# Side-chain replacements in a minibinder for bacterial UDP-N-acetylglucosamine kinase

The target was bacterial UDP-N-acetylglucosamine kinase: MSKNMMIFAGPNGAGKTTLAYEYLDVFNYYYLSADAIATELAPDGKFHDVKIQAGRKFFHQLNNLIAEGKDIIIESTLSGLGFQRIIQRFKQANYTITISFIYLETPEVCIKRIKERVLKGGHHVPEKDVKRRFIRSKNNFWHTYKNQADYWHLFYNTNYSFIEVAIGQDTKFTVTDEALFKLFLRDLNGVT

Starting minibinder: MKKDYERLGLTPEEFAFYEEENKDIFEQAKAQGIDPVEDALDDDDISKAVIVAVVEEFRARKQ

Structure prediction before any mutation:
Amino acid sequence: MSKNMMIFAGPNGAGKTTLAYEYLDVFNYYYLSADAIATELAPDGKFHDVKIQAGRKFFHQLNNLIAEGKDIIIESTLSGLGFQRIIQRFKQANYTITISFIYLETPEVCIKRIKERVLKGGHHVPEKDVKRRFIRSKNNFWHTYKNQADYWHLFYNTNYSFIEVAIGQDTKFTVTDEALFKLFLRDLNGVT
Amino acid sequence: MKKDYERLGLTPEEFAFYEEENKDIFEQAKAQGIDPVEDALDDDDISKAVIVAVVEEFRARKQ
Repeated sequence: MSKNMMIFAGPNGAGKTTLAYEYLDVFNYYYLSADAIATELAPDGKFHDVKIQAGRKFFHQLNNLIAEGKDIIIESTLSGLGFQRIIQRFKQANYTITISFIYLETPEVCIKRIKERVLKGGHHVPEKDVKRRFIRSKNNFWHTYKNQADYWHLFYNTNYSFIEVAIGQDTKFTVTDEALFKLFLRDLNGVT
Repeated sequence: MKKDYERLGLTPEEFAFYEEENKDIFEQAKAQGIDPVEDALDDDDISKAVIVAVVEEFRARKQ
């Protein structure tokens, strides 16, 4: 019986949560979020005081869900290489790995969306970090993480209308929007 | 300037274990010209969970 891990990925502000909610209505998917755990542990907003505790609880919940064979949704920017350890754990448990990567035209669009979310009580992310993660997340997805997935989808987000740009399986992929795919590749050339 | 273990909130012994368990990831970051500790911190909502997982494994093996 297939067990599924779905990763909604992309830079800060790309719409990962919006797209993930389309799958959270599925009865068997469990949403696991380190940020949600930290918020629960520190309702006063002092997240740095509970980071270790939040990480411990995340890891405990992750192991329990894997042991129960649950279908799991995780959000990650993929801007760090350390998420490979999480993927390895799911692979060792015989999960099918799917990555849905979402990108925007520029880091400035990401920054604008983050500012709007902060006004509504969302988490602040410094602009320097948003710009760095915009570049890193795209490069890590394309060069590292897509190669570790069984399936992947590339989505362009325009006003929360998600356009599918490419679909991957194993070592092969199909481009479904050539112009947006060229836009995605152009940003990859910004890595030094 | 903070030491690498302080930046991650680890003891020196815990950091040594973390570095060894993630040697391939550290090498990948270095090959890209990225400070491996900065890379570990850059995965915003997951990086702490990965670090804690490694530390919990370390503590379990020690005693």

All structures and binding outcomes described here were predicted by computation, and none was measured in an experiment.

## Trial 1: V50D

The replacement V50D, in the binder's fourth helix, was predicted to be neutral. Valine had rested against target R85 and I86, whereas aspartate formed a salt bridge with R85, and a little new packing appeared elsewhere. The charge pair may have roughly repaid the lost nonpolar contact. The starting design remained the parent.

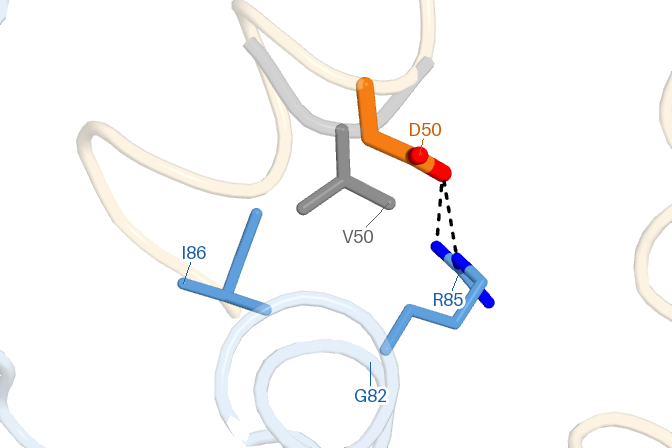
V50D is shown with the old side chain in gray, the new one in orange, and target G82, R85 and I86 in blue. Only one of the repeated predictions is pictured each time, with dashes for its possible hydrogen bonds; the description keeps to bonds found in a majority of the models.

## Trial 2: Q28F and I34E

With Q28F in helix 2 and I34E in the following loop, predicted affinity decreased sharply. Binder Q28 had hydrogen-bonded to target Q84, but phenylalanine only grazed target R136. Position 34 exchanged packing against R136 for a salt bridge to target R132.

Other contacts shifted too: binder E21 paired with target R85, while binder D39 lost its contact with target G80 and its hydrogen bond to the backbone of L81. The lost hydrogen bonds were a plausible cost, though neither replacement could be blamed alone. Both were discarded.

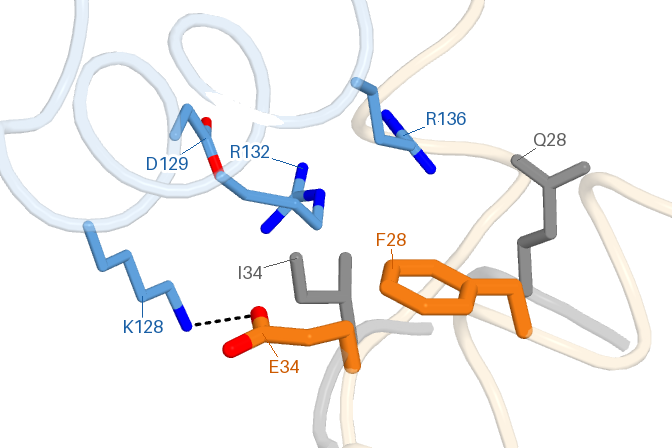
Q28F and I34E appear with target K128, D129, R132 and R136, with the old binder superimposed on the new pose.

## Trial 3: V52A

V52A, in helix 4, scored about level with the parent. Valine had touched target G55 and R56, and the shorter alanine kept only R56, while binder Q28 picked up contact with target L81. Valine's extra carbons apparently contributed little in this setting. The parent was unchanged.

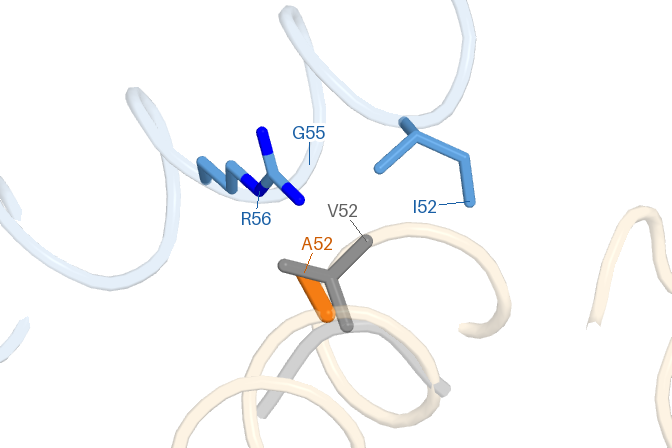
V52A is drawn beside target I52, G55 and R56.

## Trial 4: I51R

Predicted affinity was essentially unchanged by I51R, also in helix 4. Neither isoleucine nor arginine made a lasting contact with the target, which probably explained why so different a side chain was tolerated. Only minor packing changes occurred elsewhere, and the replacement was not kept.

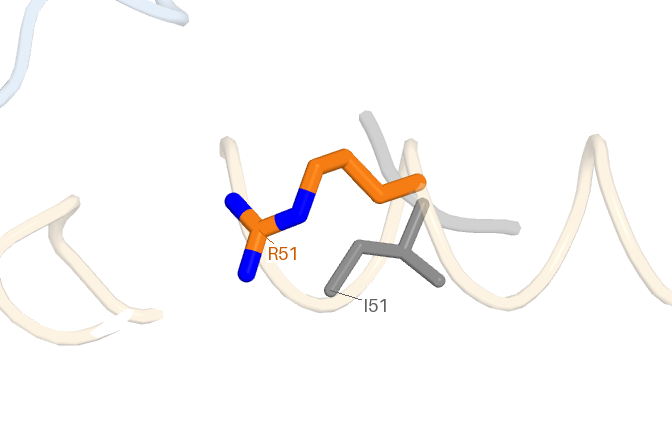
I51R is shown with no target residue near enough to be drawn.

## Trial 5: I34V

The loop replacement I34V was predicted to be neutral. Valine lay against target R136 just as isoleucine had, and binder Q32 gained a hydrogen bond to the same arginine. A branched nonpolar side chain one carbon smaller seemed to serve equally well, and the parent kept its isoleucine.

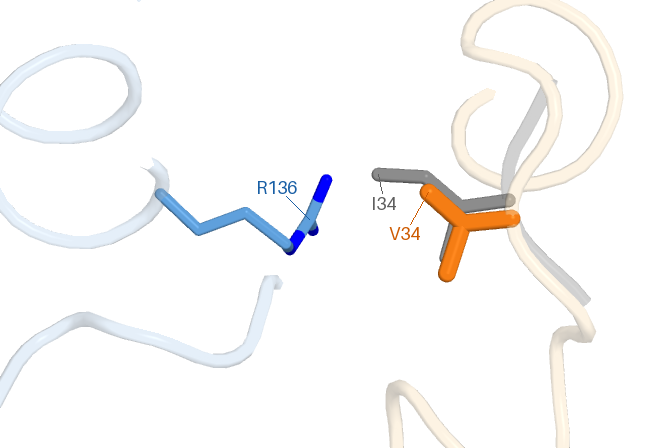
I34V is shown next to target R136.

## Trial 6: D43G and A49Y

Together, D43G in the loop before helix 4 and A49Y within that helix were predicted to improve binding. Alanine had reached only target F58, but tyrosine spread across A34, A54, G55, F58 and F59, a largely nonpolar patch well suited to an aromatic ring. Glycine gave up the aspartate's hydrogen bond to target S76 and merely brushed S79, G80 and R133.

Nearby, binder D44 settled against target T77, while binder D42 lost its salt bridge to target R133. Better filling of the patch and a more accommodating loop were both reasonable explanations, and the trial did not separate them. The double variant became the parent.

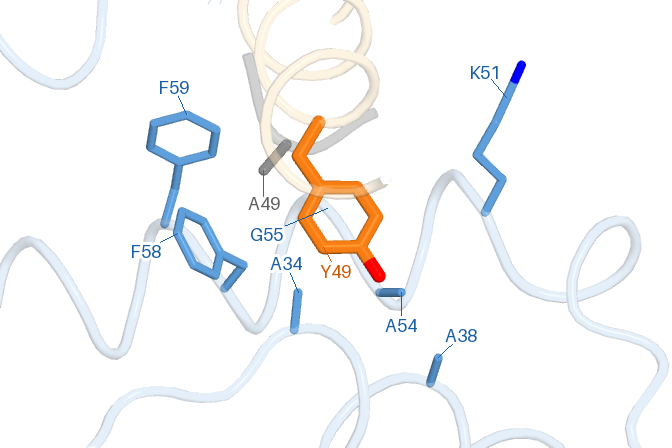
A49Y is shown among target residues including A34, A54, G55, F58 and F59.

## Trial 7: L8F

L8F, in helix 1, scored below the new parent. Leucine and phenylalanine both made only glancing contact with target K51, so the local contacts did not explain the result. Farther away, binder D42 lost the hydrogen bonds from its backbone to target S79 and R133, although it gained other polar contacts with both. The larger ring may have altered how the binder sat. Leucine was retained.

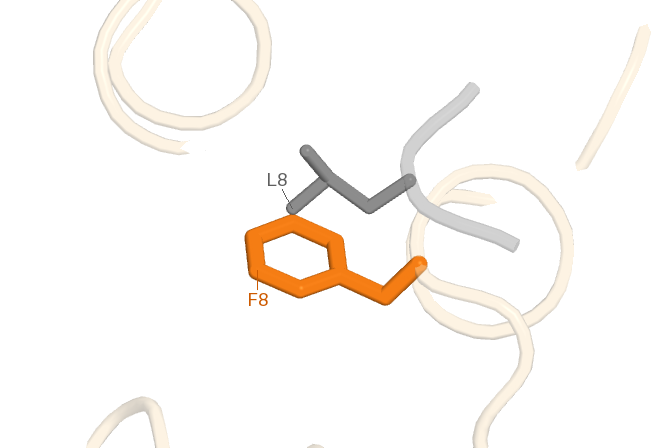
L8F appears without target residues, as none lay close enough to draw.

## Trial 8: A29M

The helix 2 replacement A29M was predicted to be strongly deleterious. Alanine had scarcely reached target L81. Methionine packed against it, but binder I25 lost its own contact with that leucine. The longer side chain probably displaced a neighbour that already fitted well, so the new contact came at the expense of existing packing. It was not carried forward.

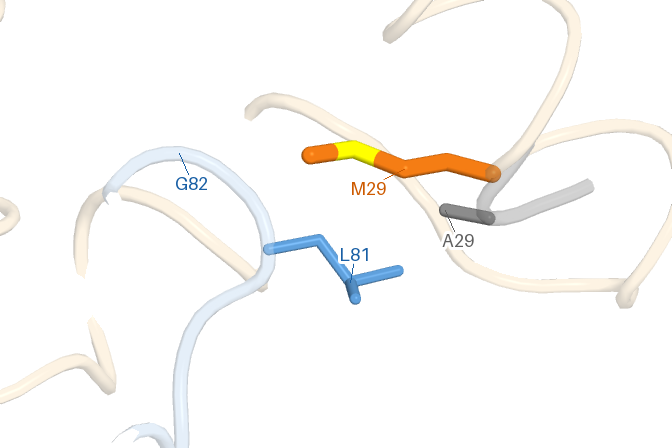
A29M is drawn with target L81 and G82.

## Trial 9: G43Y

Predicted affinity decreased with G43Y, in the loop before helix 4. Glycine had lain lightly against target S79, G80 and R133, and tyrosine, for all its size, only skimmed R133. The backbone of neighbouring binder D42 lost its hydrogen bonds to target S79 and R133, though the salt bridge to R133 returned. The ring seemed to disturb the loop without finding a surface of its own, and glycine stayed.

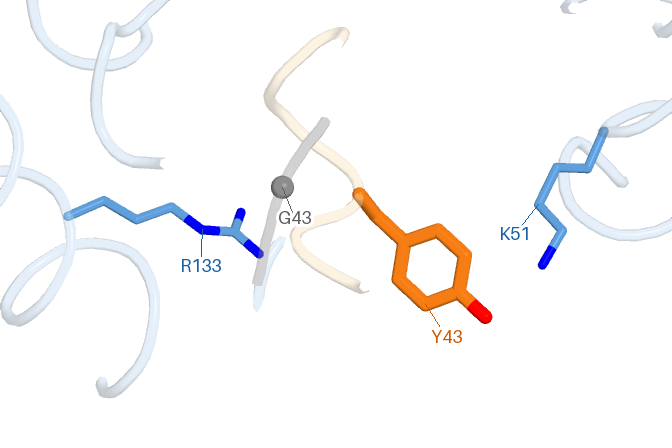
G43Y is shown with target K51 and R133, with the old binder overlaid on the new pose.

## Trial 10: Q28E and D44G

The combination of Q28E in helix 2 and D44G in the loop before helix 4 was inferior to the parent by the score. Glutamate preserved the glutamine's contacts with target L81 and Q84 and added a hydrogen bond to T144. Binder D44 had nestled against target S76 and T77, hydrogen-bonding to the serine and to the threonine backbone, whereas glycine had only a faint contact with target R133.

Losing that polar anchor looked the likelier cause, although an effect of the new charge at position 28 could not be excluded. Neither replacement was kept.

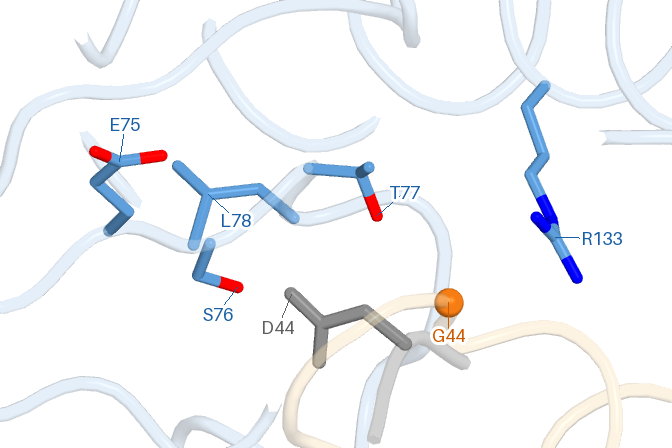
D44G is shown near target E75, S76, T77, L78 and R133.

## Trial 11: V52A

V52A, now made in the parent carrying D43G and A49Y, was predicted to impair binding. In this background valine contacted target K51, I52 and G55, and alanine held on to I52 alone. The same replacement had been neutral in trial 3, when valine had a different set of partners. The intervening changes had apparently made its bulk more useful, and valine was retained.

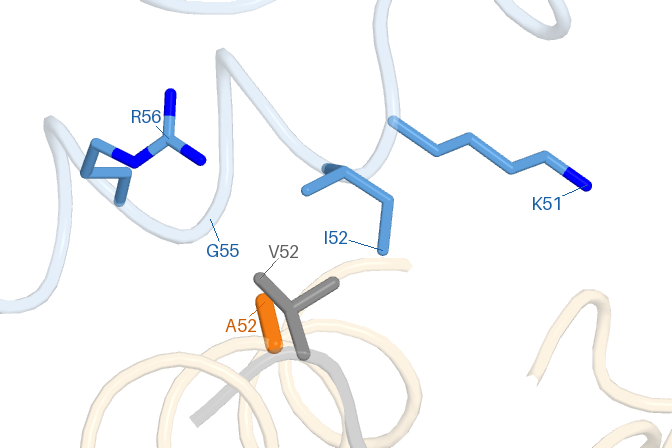
V52A appears alongside target K51, I52, G55 and R56.

## Trial 12: A53E

With A53E in helix 4, predicted affinity increased. Glutamate maintained the contact that alanine had made with target F59 and reached target R89 to form a salt bridge. Its methylene groups could lie against the ring while its carboxylate met the arginine, so the gain probably came from adding a charge pair without sacrificing packing. This design became the parent.

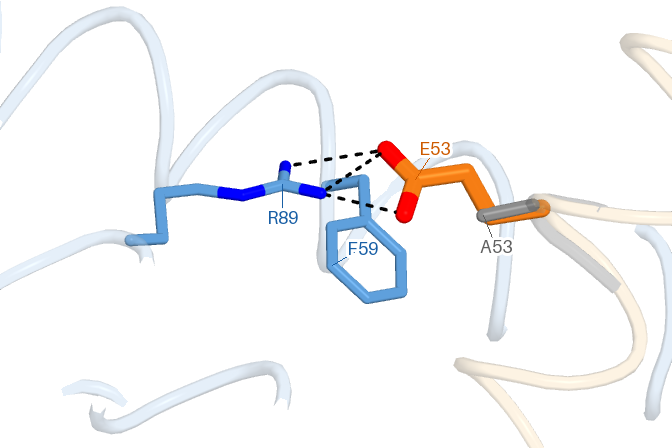
A53E is drawn with target F59 and R89.

## Trial 13: E56K

The charge reversal E56K, farther along helix 4, scored below the parent. Glutamate had formed a salt bridge with target R56, while lysine found no stable partner. Removing that attraction and placing a positive charge near an arginine offered a straightforward explanation. Glutamate was kept.

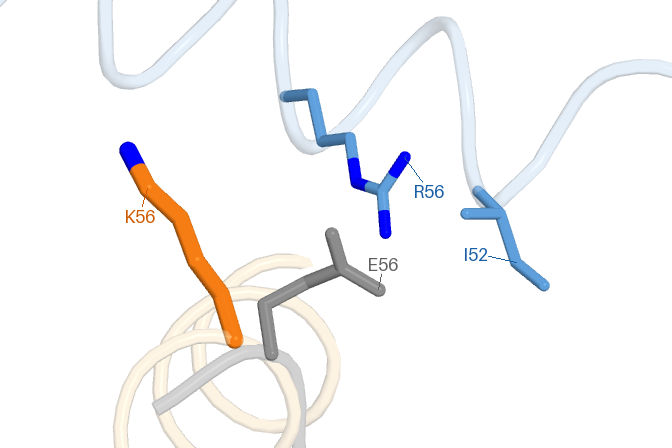
Binder E56K is shown near target I52 and R56.

## Trial 14: N22Q

N22Q, in helix 2, was predicted to be deleterious. Asparagine had hydrogen-bonded to target R85, but glutamine simply leaned against it. The two share an amide group, so the extra methylene presumably carried that group out of hydrogen-bonding position. The parent retained asparagine.

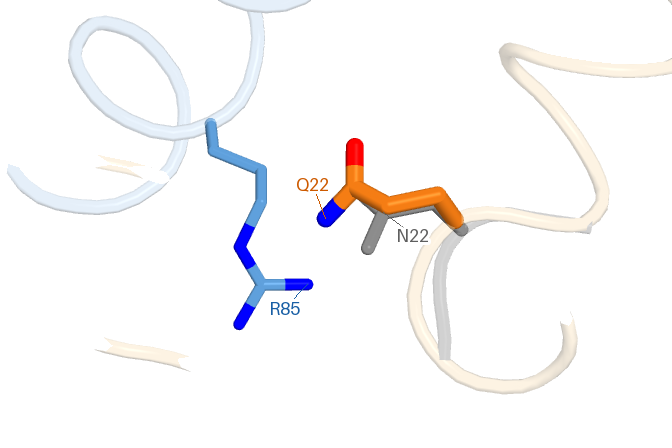
N22Q is shown beside target R85.

## Trial 15: V50Y

V50Y, in helix 4, was superior to the parent by the score. Valine had contacted target R85 and I86, and tyrosine kept R85 while exchanging I86 for F59. Binder Q28 also gained a hydrogen bond to target T144.

An aromatic ring can pack against both a phenylalanine and an arginine, and spanning the two may have supplied what aspartate had not in the earlier parent of trial 1. The tyrosine was carried forward.

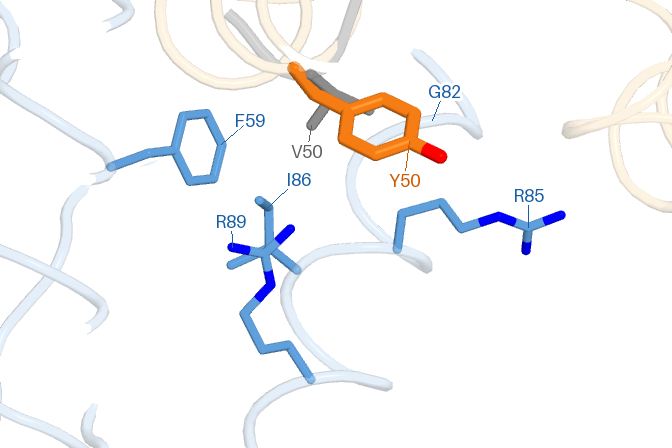
V50Y appears among target F59, G82, R85, I86 and R89.

## Trial 16: G43L

The loop replacement G43L scored far below the parent. Glycine had made only slight contact with target S79 and G80, whereas leucine packed against G80, and this change alone did not account for so large a loss. Taken with G43Y, it suggested that the loop needed either very little bulk here or a backbone conformation most accessible to glycine. Leucine was rejected.

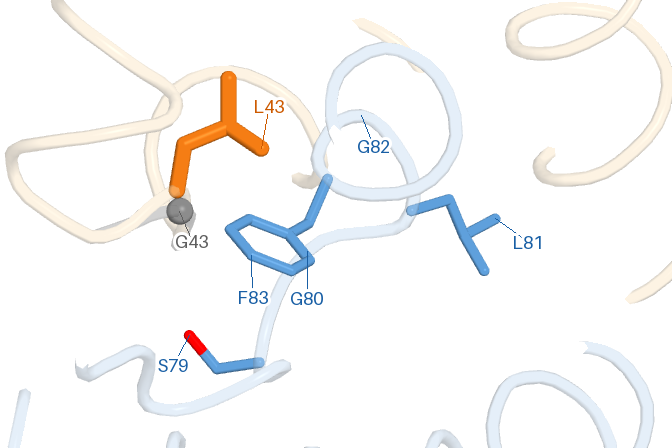
G43L is drawn with target S79, G80, L81, G82 and F83.

## Trial 17: D44E

D44E, in the same loop, was predicted to impair binding. Glutamate still touched target T77 and gained a hydrogen bond to target N12 and a salt bridge to R133. However, it lost the aspartate's hydrogen bonds to target S76 and the T77 backbone. With the charge unchanged, the shorter reach of aspartate appeared to be what suited this site. The parent was left as it was.

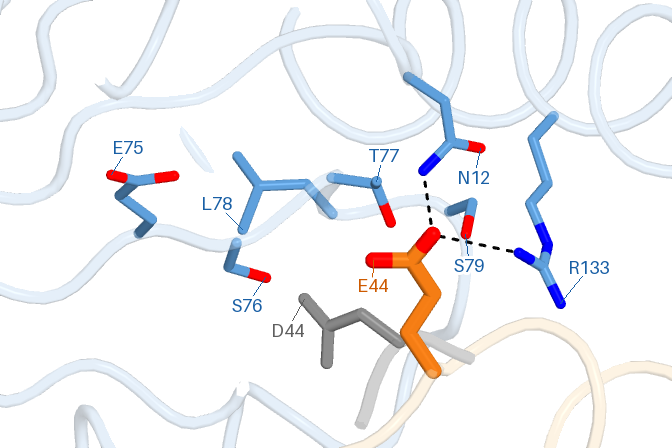
D44E is shown with target residues including N12, S76, T77 and R133.

## The final design

The best design was the one made in trial 15, carrying D43G, A49Y, V50Y and A53E. It scored far above the starting minibinder, and its interface was predicted with confidence.

Final sequence: MKKDYERLGLTPEEFAFYEEENKDIFEQAKAQGIDPVEDALDGDDISKYYIVEVVEEFRARKQ

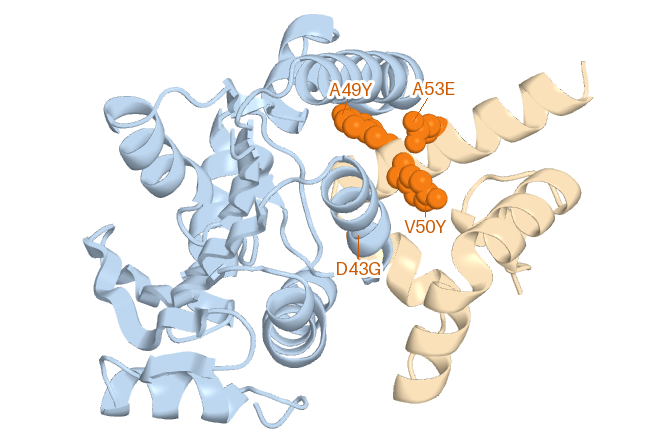
The whole final complex is shown with the target in pale blue, the binder in pale orange, and the side chains that differ from the start as orange spheres.

## What the predictions favored for this target

Along binder helix 4, the predictions favored nonpolar and aromatic packing flanked by acidic side chains. Binder I46, Y49 and Y50 covered the surface around target F58 and F59, although Y49 was introduced only together with G43. Once that pair was present, valine was preferred to alanine at position 52. Glutamates at binder positions 53 and 56 paired with target R89 and R56, respectively.

In and around the preceding loop, exact fit seemed to matter most. The favored arrangement had binder D39 hydrogen-bonded to the backbone of target L81, and binder D42 among target R132, R133 and R136. It also had glycine at position 43 and aspartate at 44, the latter meeting target S76 and T77. On helix 2, binder N22 and Q28 supplied amides for target R85 and Q84, while a small residue at 29 left binder I25 against target L81.

The predictions argued against adding bulk at binder positions 8, 29 and 43, lengthening the polar side chains at 22 and 44, reversing the charge at 56, and combining Q28F with I34E or Q28E with D44G. A new contact did not by itself raise predicted affinity, and several appeared in designs that scored lower after losing established hydrogen bonds or packing.